How do you bind a surface that is greasy in the middle and heavily charged around the edges? This site on a thioesterase domain-containing protein from Pseudomonadota presents leucines, a valine and a phenylalanine on exposed strands, with arginines, lysines and acidic residues beside them and a short loop to one side. A binder has to cover the hydrophobic part while finding partners for nearby polar groups.

The target sequence: MNGDGTPQTTWTGGVTLTDGPFAGWTTWSKGGDPYETLIGPFYFRDQDGHARCVFEPQRHHLNGGGAIHGGCLMSFADFSLFAIAHNTLKGAHAVTLTFSSEFIGAGAPGERVEAHGEVLRDTRAVTFVRGIVTQAARPLLSFSGTLKKIARRE

The starting design, a helical minibinder of 94 residues: SEERLAEIKASMGDANVERALAIAKEMQALAEKIDDLAEALDEEGKENRLEIRMELHATIAEFMRLYRRAMAIVGDDDIGDYLEVVLGVFIRNN

Co-folded model of the target and the binder:
């Protein structure tokens, strides 16, 4: 968390946990992302050059009917775009330029929600990403987006 | 690699190979246009930002439409390898 003028979100500003059930996983929910702090926690880690994303559904992730809120799945997918592109973006700041998704299945509490995907193309100005959100290997949401690279402020 | 590309081409048929290559070439041109438009948005004082942003979003949508068409021809399992090899070779051989 920063209140001293340090940027609140960075590609390098996540916290890698050292204990608990997510030891070895990285999150922006404790590293200065106020939105993810409120609606997370969301985690990712690298496995063999590929990002694996996860969260454990809690009460604040649910809609009024007890299923995982569609907005939560979309927020997790947006998080996952950055996690999937993490090794490609190396040191570049980026923002979500476009986001598209299709809801496939309902999510439920009681099991981890996961996401994985791939960088489709990396260009001078943008990175194209796609992925899928799953629960117990069942697809919940397919997504794609573009991340616009932005100049570092000096 | 050339071996992976040859495997993919063997599974497609000749007409599909030509169609997929044409689509990849078009996708490369759109990627270049996307870069130019995105970089234009970074210029201080650019007067037609809304117009540029609208064109950028439309160009990205077309790129993704072509990606899906290529995927329908090449197959979900092969599309990533195909584009990586074809676009890499295409760029170098220009």
């Amino acid at each position: 968390m920063n209140g001293d003028g340090t940027p609140q979100t960075t590609w390098t500003g996540g916290v890698t946990l050292t204990d608990g059930p997510f030891a070895g996983w990285t999150t922006w929910s404790k590293g200065g992302d106020p939105y993810e702090t409120l609606i997370g926690p969301f985690y990712f880690r690298d496995q063999d050059g590929h990002a694996r994303c996860v969260f454990e559904p809690q009460r604040h992730h649910l809609n009024g009917g007890g299923a995982i809120h569609g907005g939560c799945l979309m927020s997790f997918a947006d998080f996952s775009l950055f996690a999937i592109a993490h090794n490609t973006l190396k040191g570049a700041h980026a923002v979500t330029l476009t986001f598209s998704s299709e809801f496939i299945g309902a999510g439920a509490p009681g099991e981890r929600v996961e996401a994985h995907g791939e960088v489709l193309r990396d260009t001078r100005a943008v990175t194209f990403v796609r992925g899928i959100v799953t629960q117990a290997a069942r697809p919940l949401l397919s997504f794609s987006g573009t991340l616009k690279k932005i100049a570092r402020r000096e | 690699s050339e071996e992976r590309l040859a495997e993919i081409k063997a599974s497609m048929g000749d007409a599909n190979v030509e169609r997929a290559l044409a689509i990849a070439k078009e996708m490369q041109a759109l990627a270049e246009k996307i870069d130019d438009l995105a970089e234009a948005l970074d210029e201080e004082g650019k007067e037609n930002r809304l117009e540029i942003r609208m064109e950028l979003h439309a160009t990205i949508a077309e790129f993704m439409r072509l990606y899906r068409r290529a995927m329908a021809i090449v197959g979900d399992d092969d599309i990533g390898d195909y584009l990586e090899v074809v676009l890499g070779v295409f760029i170098r051989n220009n």

All structures here are computed rather than measured, and each mutation's effect is inferred from how a model rates the predicted interface.

Binder helix 3 covers the strands, with L56, I60, F63, M64 and Y67 lying across a patch that includes the target's L97, L120 and F128. Helix 2 supplies most of the polar contacts: D35, D36 and E39 gather around the target's R124, D42 pairs with its K148, and Q28 hydrogen-bonds to its R121. Each candidate is built on, and compared with, the best design so far, the incumbent.

What happens when D35E and M64E put two glutamates into the binder? Affinity is expected to fall sharply. In the incumbent, D35 hydrogen-bonds to the target's T123 and the backbone of R124 and A125, and forms a salt bridge with R124, while M64 rests on the target's L120. The candidate has no reliable modelled placement, but a longer acid could overshoot the loop, and a charge could be costly against leucine.

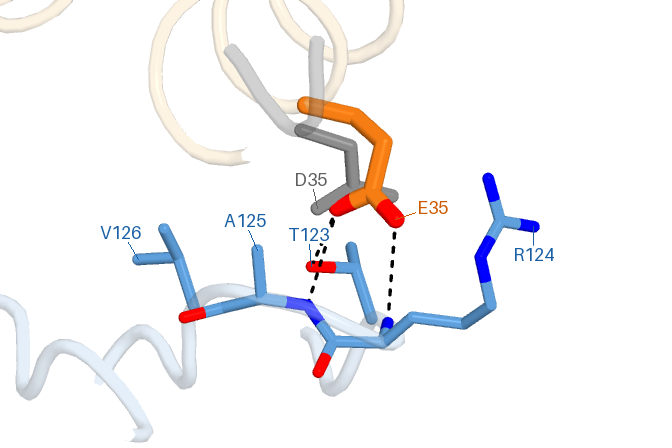
Binder mutation D35E beside target residues T123 to V126, with the old side chain in gray, the new one in orange and the target's residues in blue. In every panel, a dashed line is a polar contact in that particular model; the text counts only contacts that most of the models share.

How does E39R fare alongside I91V? The pair is expected to reduce affinity. Binder E39 makes a salt bridge with the target's R124, whereas I91, in a loop, only grazes the target's R121. The new geometry is uncertain. Placing one arginine opposite another seems the likelier problem, though the mutations are not tested separately.

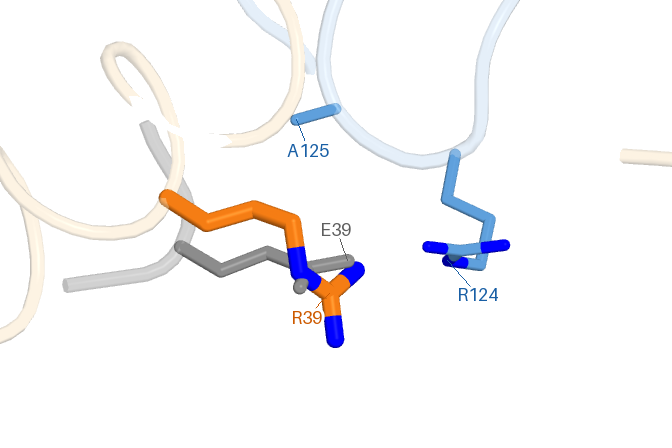
Binder mutation E39R with the target's R124 and A125.

What if D35E comes with M64R? Predicted affinity drops steeply again, and the complex cannot be modelled with confidence. Arginine, like glutamate, is a charged substitute for a methionine lying on the target's L120. Both candidates also carry D35E, however, so neither shows what a charge at position 64 does alone.

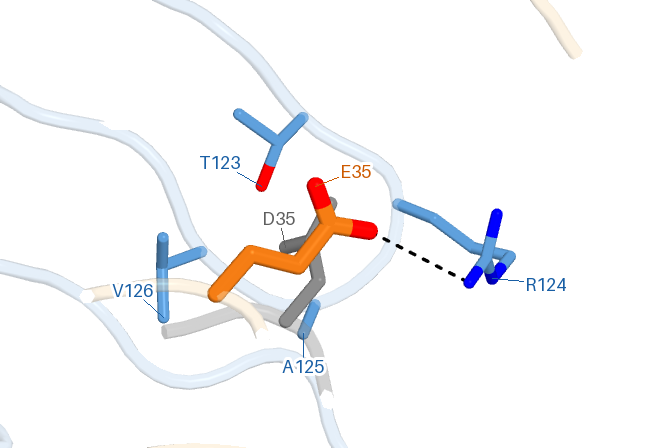
Binder mutation D35E next to the target's T123, R124, A125 and V126.

Does R92N make a difference? Affinity is expected to stay about the same. Neither side chain at this binder loop position keeps a lasting contact with the target, and the starting design remains the incumbent.

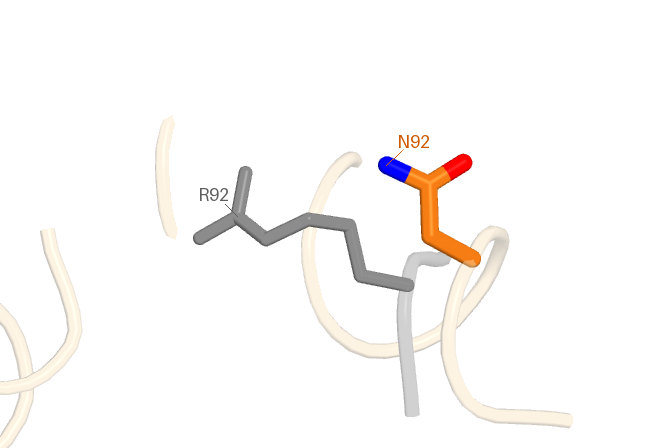
Binder mutation R92N, with no target residue near enough to draw.

What about two smaller side chains, Y67L and L87S? Together they leave predicted affinity roughly unchanged and are not kept. Binder Y67 lies against the target's L120 and R130 and hydrogen-bonds to the latter, while leucine only brushes L120. Serine at 87 likewise gives up most of the contact with the target's R121. Elsewhere, binder M64 shifts from the target's L120 to F128, which binder I34 stops touching. The contacts do not readily explain why these losses cost so little.

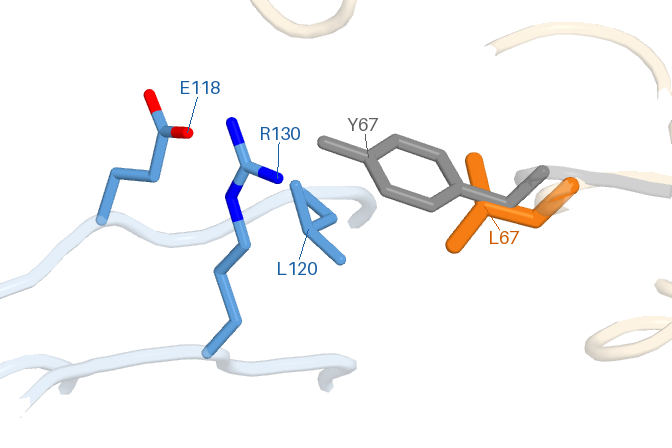
Binder mutation Y67L near the target's E118, L120 and R130.

What does L56N do on its own? It is expected to reduce affinity. Binder L56 meets the target's L97, leucine against leucine. No dependable arrangement emerges for the candidate, but asparagine is similar in size and much more polar, which suggests that hydrophobic character matters here.

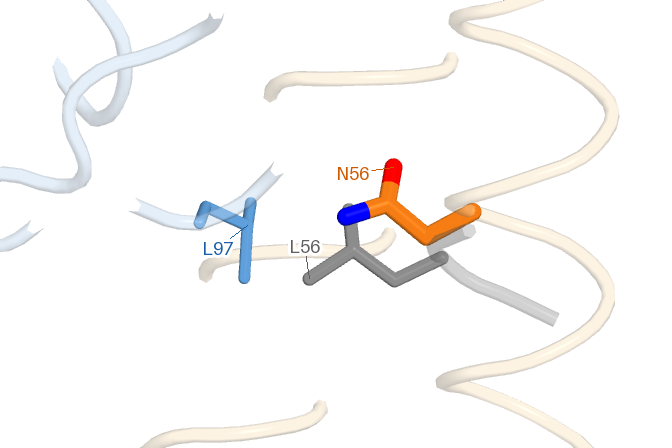
Binder mutation L56N opposite the target's L97.

How do the larger side chains of A38Q and Y67W fare? A large loss of affinity is predicted. Binder A38 sits just within reach of the target's A125, V126 and K148, and Y67 lies on its L120 and R130. Either replacement might crowd the interface, but without a trustworthy model of the complex the cause stays open.

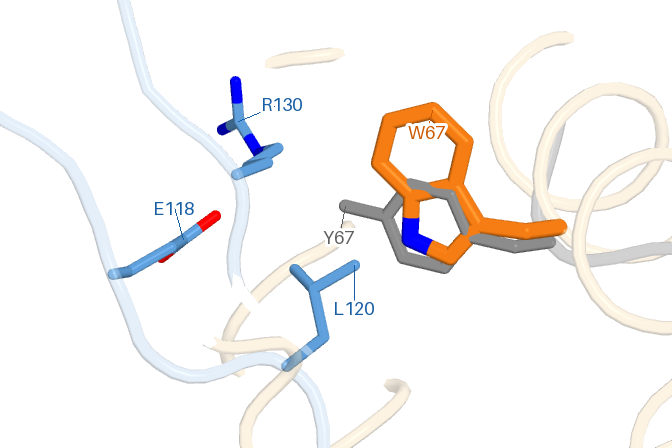
Binder mutation Y67W, laid onto the earlier design's pose, with the target's E118, L120 and R130.

What comes of pairing M71E with D76R? This candidate is expected to enhance affinity greatly. Neither original binder residue has a steady contact with the target. Now E71 on helix 3 forms a salt bridge with the target's R130, and R76 on helix 4 forms another with its E118. R76 also comes near the like charge of R130, but the complementary pairs apparently outweigh that. Their separate shares are unknown, and both mutations carry forward in the new incumbent.

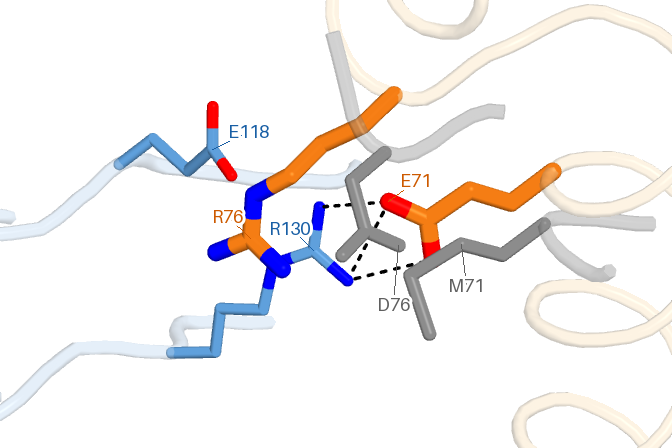
Binder mutations M71E and D76R with the target's E118 and R130.

What is the effect of two methionines, L56M and Y67M? They are expected to reduce affinity substantially. Binder M56 still touches the target's L97, and M67 touches its L120 and R130, where the incumbent's Y67 now touches only L120. The losses appear elsewhere: binder R76 gives up its salt bridge to the target's E118, and binder D35 and E39 lose some packing against the target loop. The damage may therefore be indirect.

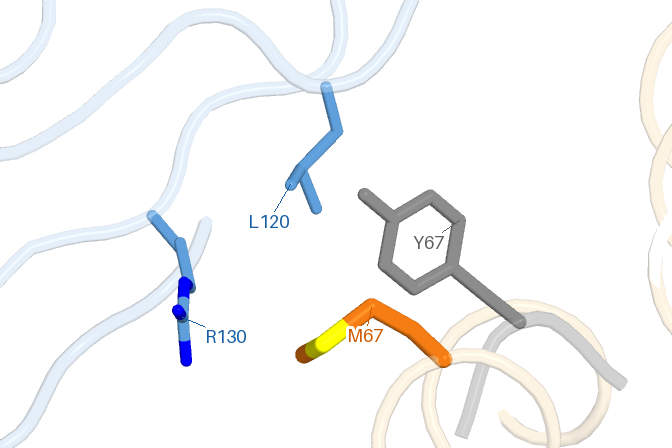
Binder mutation Y67M beside the target's L120 and R130.

How does the binder respond to D35S? Predicted affinity goes down. Serine keeps the hydrogen bond to the target's T123 and still rests against R124, but loses the salt bridge, both backbone hydrogen bonds and the packing on A125. This single mutation suggests that the loop needs more than a small polar group, since a carboxylate can serve several partners at once.

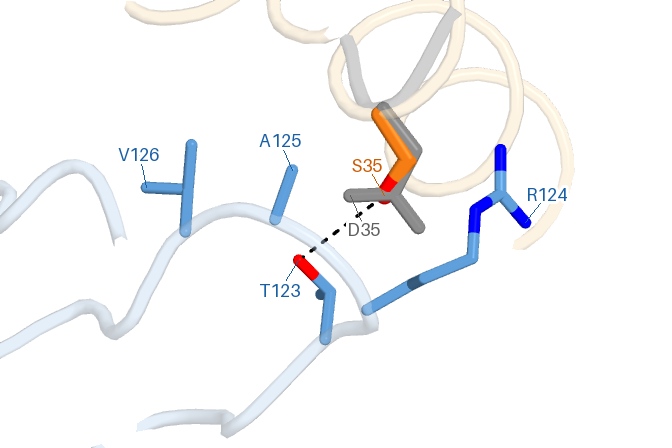
Binder mutation D35S at the target's T123 to V126.

And Y67M by itself? A steep reduction in affinity is expected, so L56M is not needed for such a loss. Methionine preserves contact with the target's L120, yet binder R76 again parts from the target's E118, and binder H57 leaves its T98. Tyrosine may help hold the binder where that salt bridge can form. That would fit the tolerance of leucine earlier, before the bridge existed, although L87S was also present then.

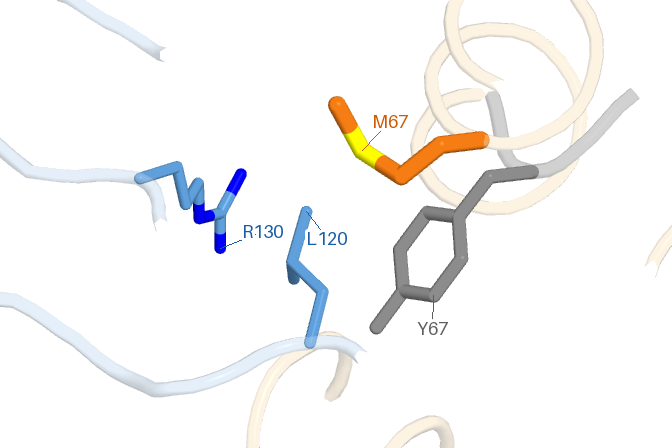
Binder mutation Y67M with target residues L120 and R130.

Does an added negative charge from N93D matter? Little change in affinity is predicted, and the incumbent stays. Binder N93, in the terminal loop, only skims the target's R124, and aspartate finds no stable partner.

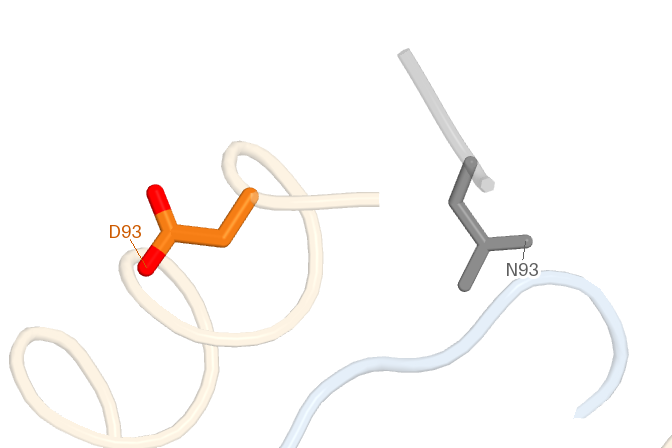
Binder mutation N93D, with the old binder laid onto the new pose and no target residue close enough to show.

What follows from D35H with F63M? The combination is expected to weaken binding severely, and its placement on the target is uncertain. Histidine removes the carboxylate that engages the target loop, while methionine removes a ring that lies on the target's R121 and F128. The serine result makes position 35 a suspect, but either mutation could contribute.

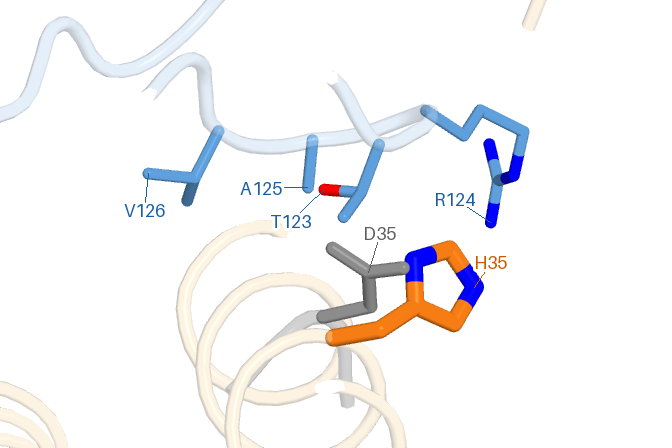
Binder mutation D35H alongside the target's T123 to V126.

Where do D42E and L83K lead? They are expected to reduce affinity. Binder E42 keeps the salt bridge to the target's K148, and position 83, previously without a steady partner, gains a hydrogen bond to the backbone of the target's L120. These contacts do not explain the decline.

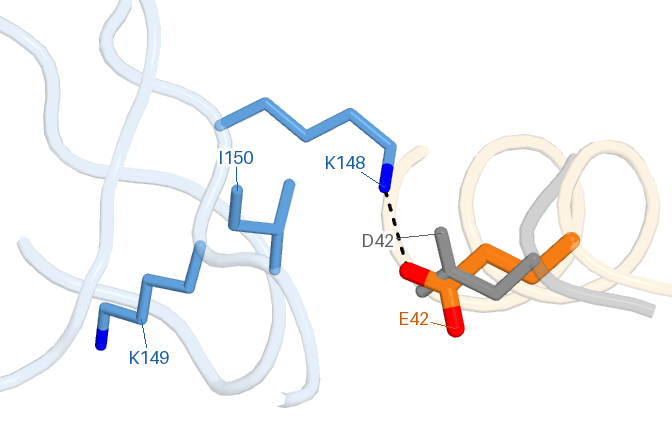
Binder mutation D42E near the target's K148, K149 and I150.

What does one extra hydroxyl, F63Y, do? It is expected to enhance affinity. Tyrosine retains the ring's packing against the target's R121 and F128 and adds a hydrogen bond to R121. That plausibly suits a spot where hydrophobic surface meets a charged side chain. F63Y joins the incumbent.

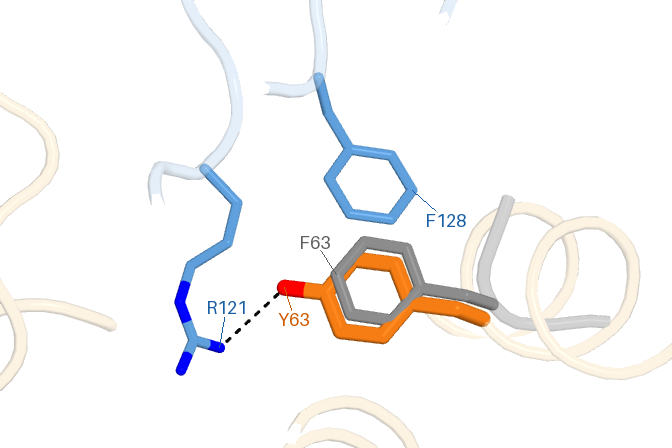
Binder mutation F63Y with the target's R121 and F128.

How about R92H? Predicted affinity holds about level, so the mutation is left behind. Arginine has no consistent target contact here, and histidine makes only a glancing one with the target's V119, as befits a peripheral position.

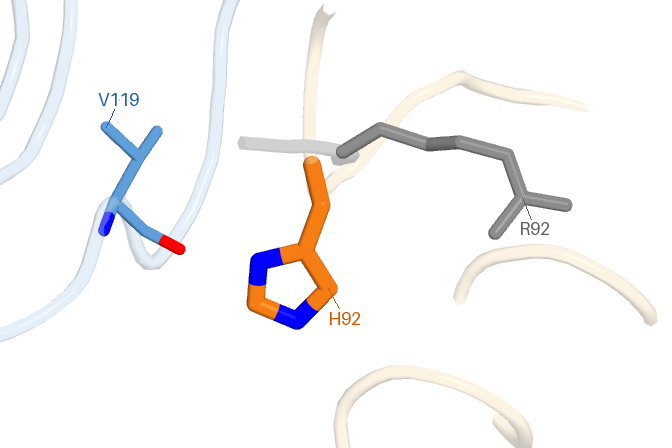
Binder mutation R92H near the target's V119.

What happens with D35L and L56Y? Much lower affinity is expected, with no convincing bound arrangement. Leucine cannot reproduce the hydrogen bonds or salt bridge of binder D35, and tyrosine may be too bulky opposite the target's L97. The two effects cannot be separated.

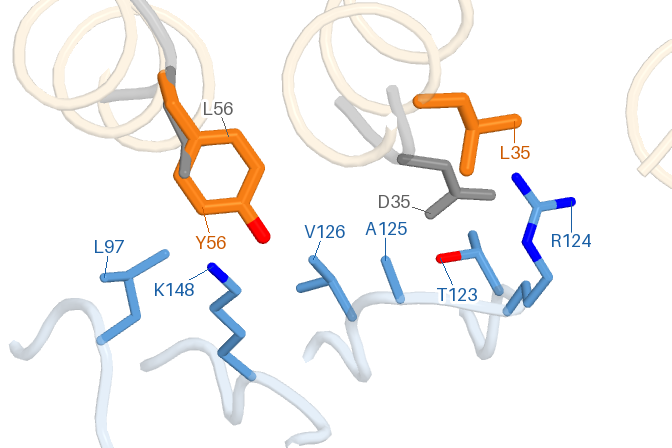
Binder mutations D35L and L56Y with the target's L97, T123 to V126 and K148.

The best design overall carries F63Y, M71E and D76R. Its interface is confidently modelled, and its predicted affinity is far above that of the start.

Its sequence: SEERLAEIKASMGDANVERALAIAKEMQALAEKIDDLAEALDEEGKENRLEIRMELHATIAEYMRLYRRAEAIVGRDDIGDYLEVVLGVFIRNN

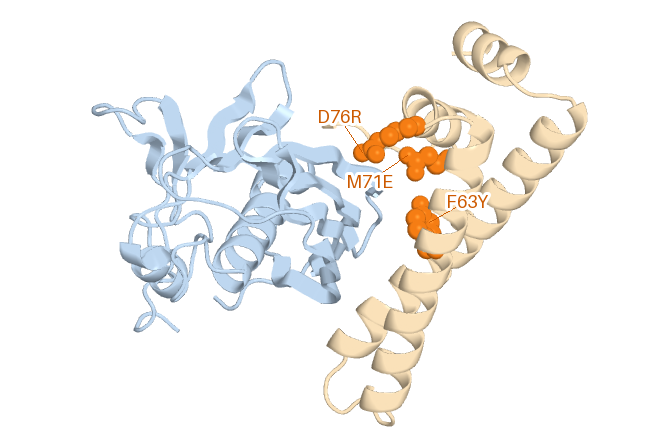
The final complex, with the target in pale blue, the binder in pale orange and the side chains changed by F63Y, M71E and D76R as orange spheres.

For this target, the predictions favor a hydrophobic centre bordered by well-matched polar groups. Binder L56, I60 and M64 cover the target's L97, L120 and F128, and tyrosine at 63 combines ring packing with a hydrogen bond to the target's R121. On one flank, the binder does best with aspartate at 35 against the target loop, supported by acids at 36, 39 and 42 facing the target's R124 and K148. On the other, binder E71 and R76 complement the target's R130 and E118, and with that pair present tyrosine is preferred to methionine at 67.

The predictions argue against replacing D35 or putting asparagine at 56. Less certainly, because those mutations come in pairs, they disfavor a positive charge at 39, either charge at 64, and extra bulk at 38, 56 or 67. The changes tried at binder loop positions 92 and 93 offer little either way.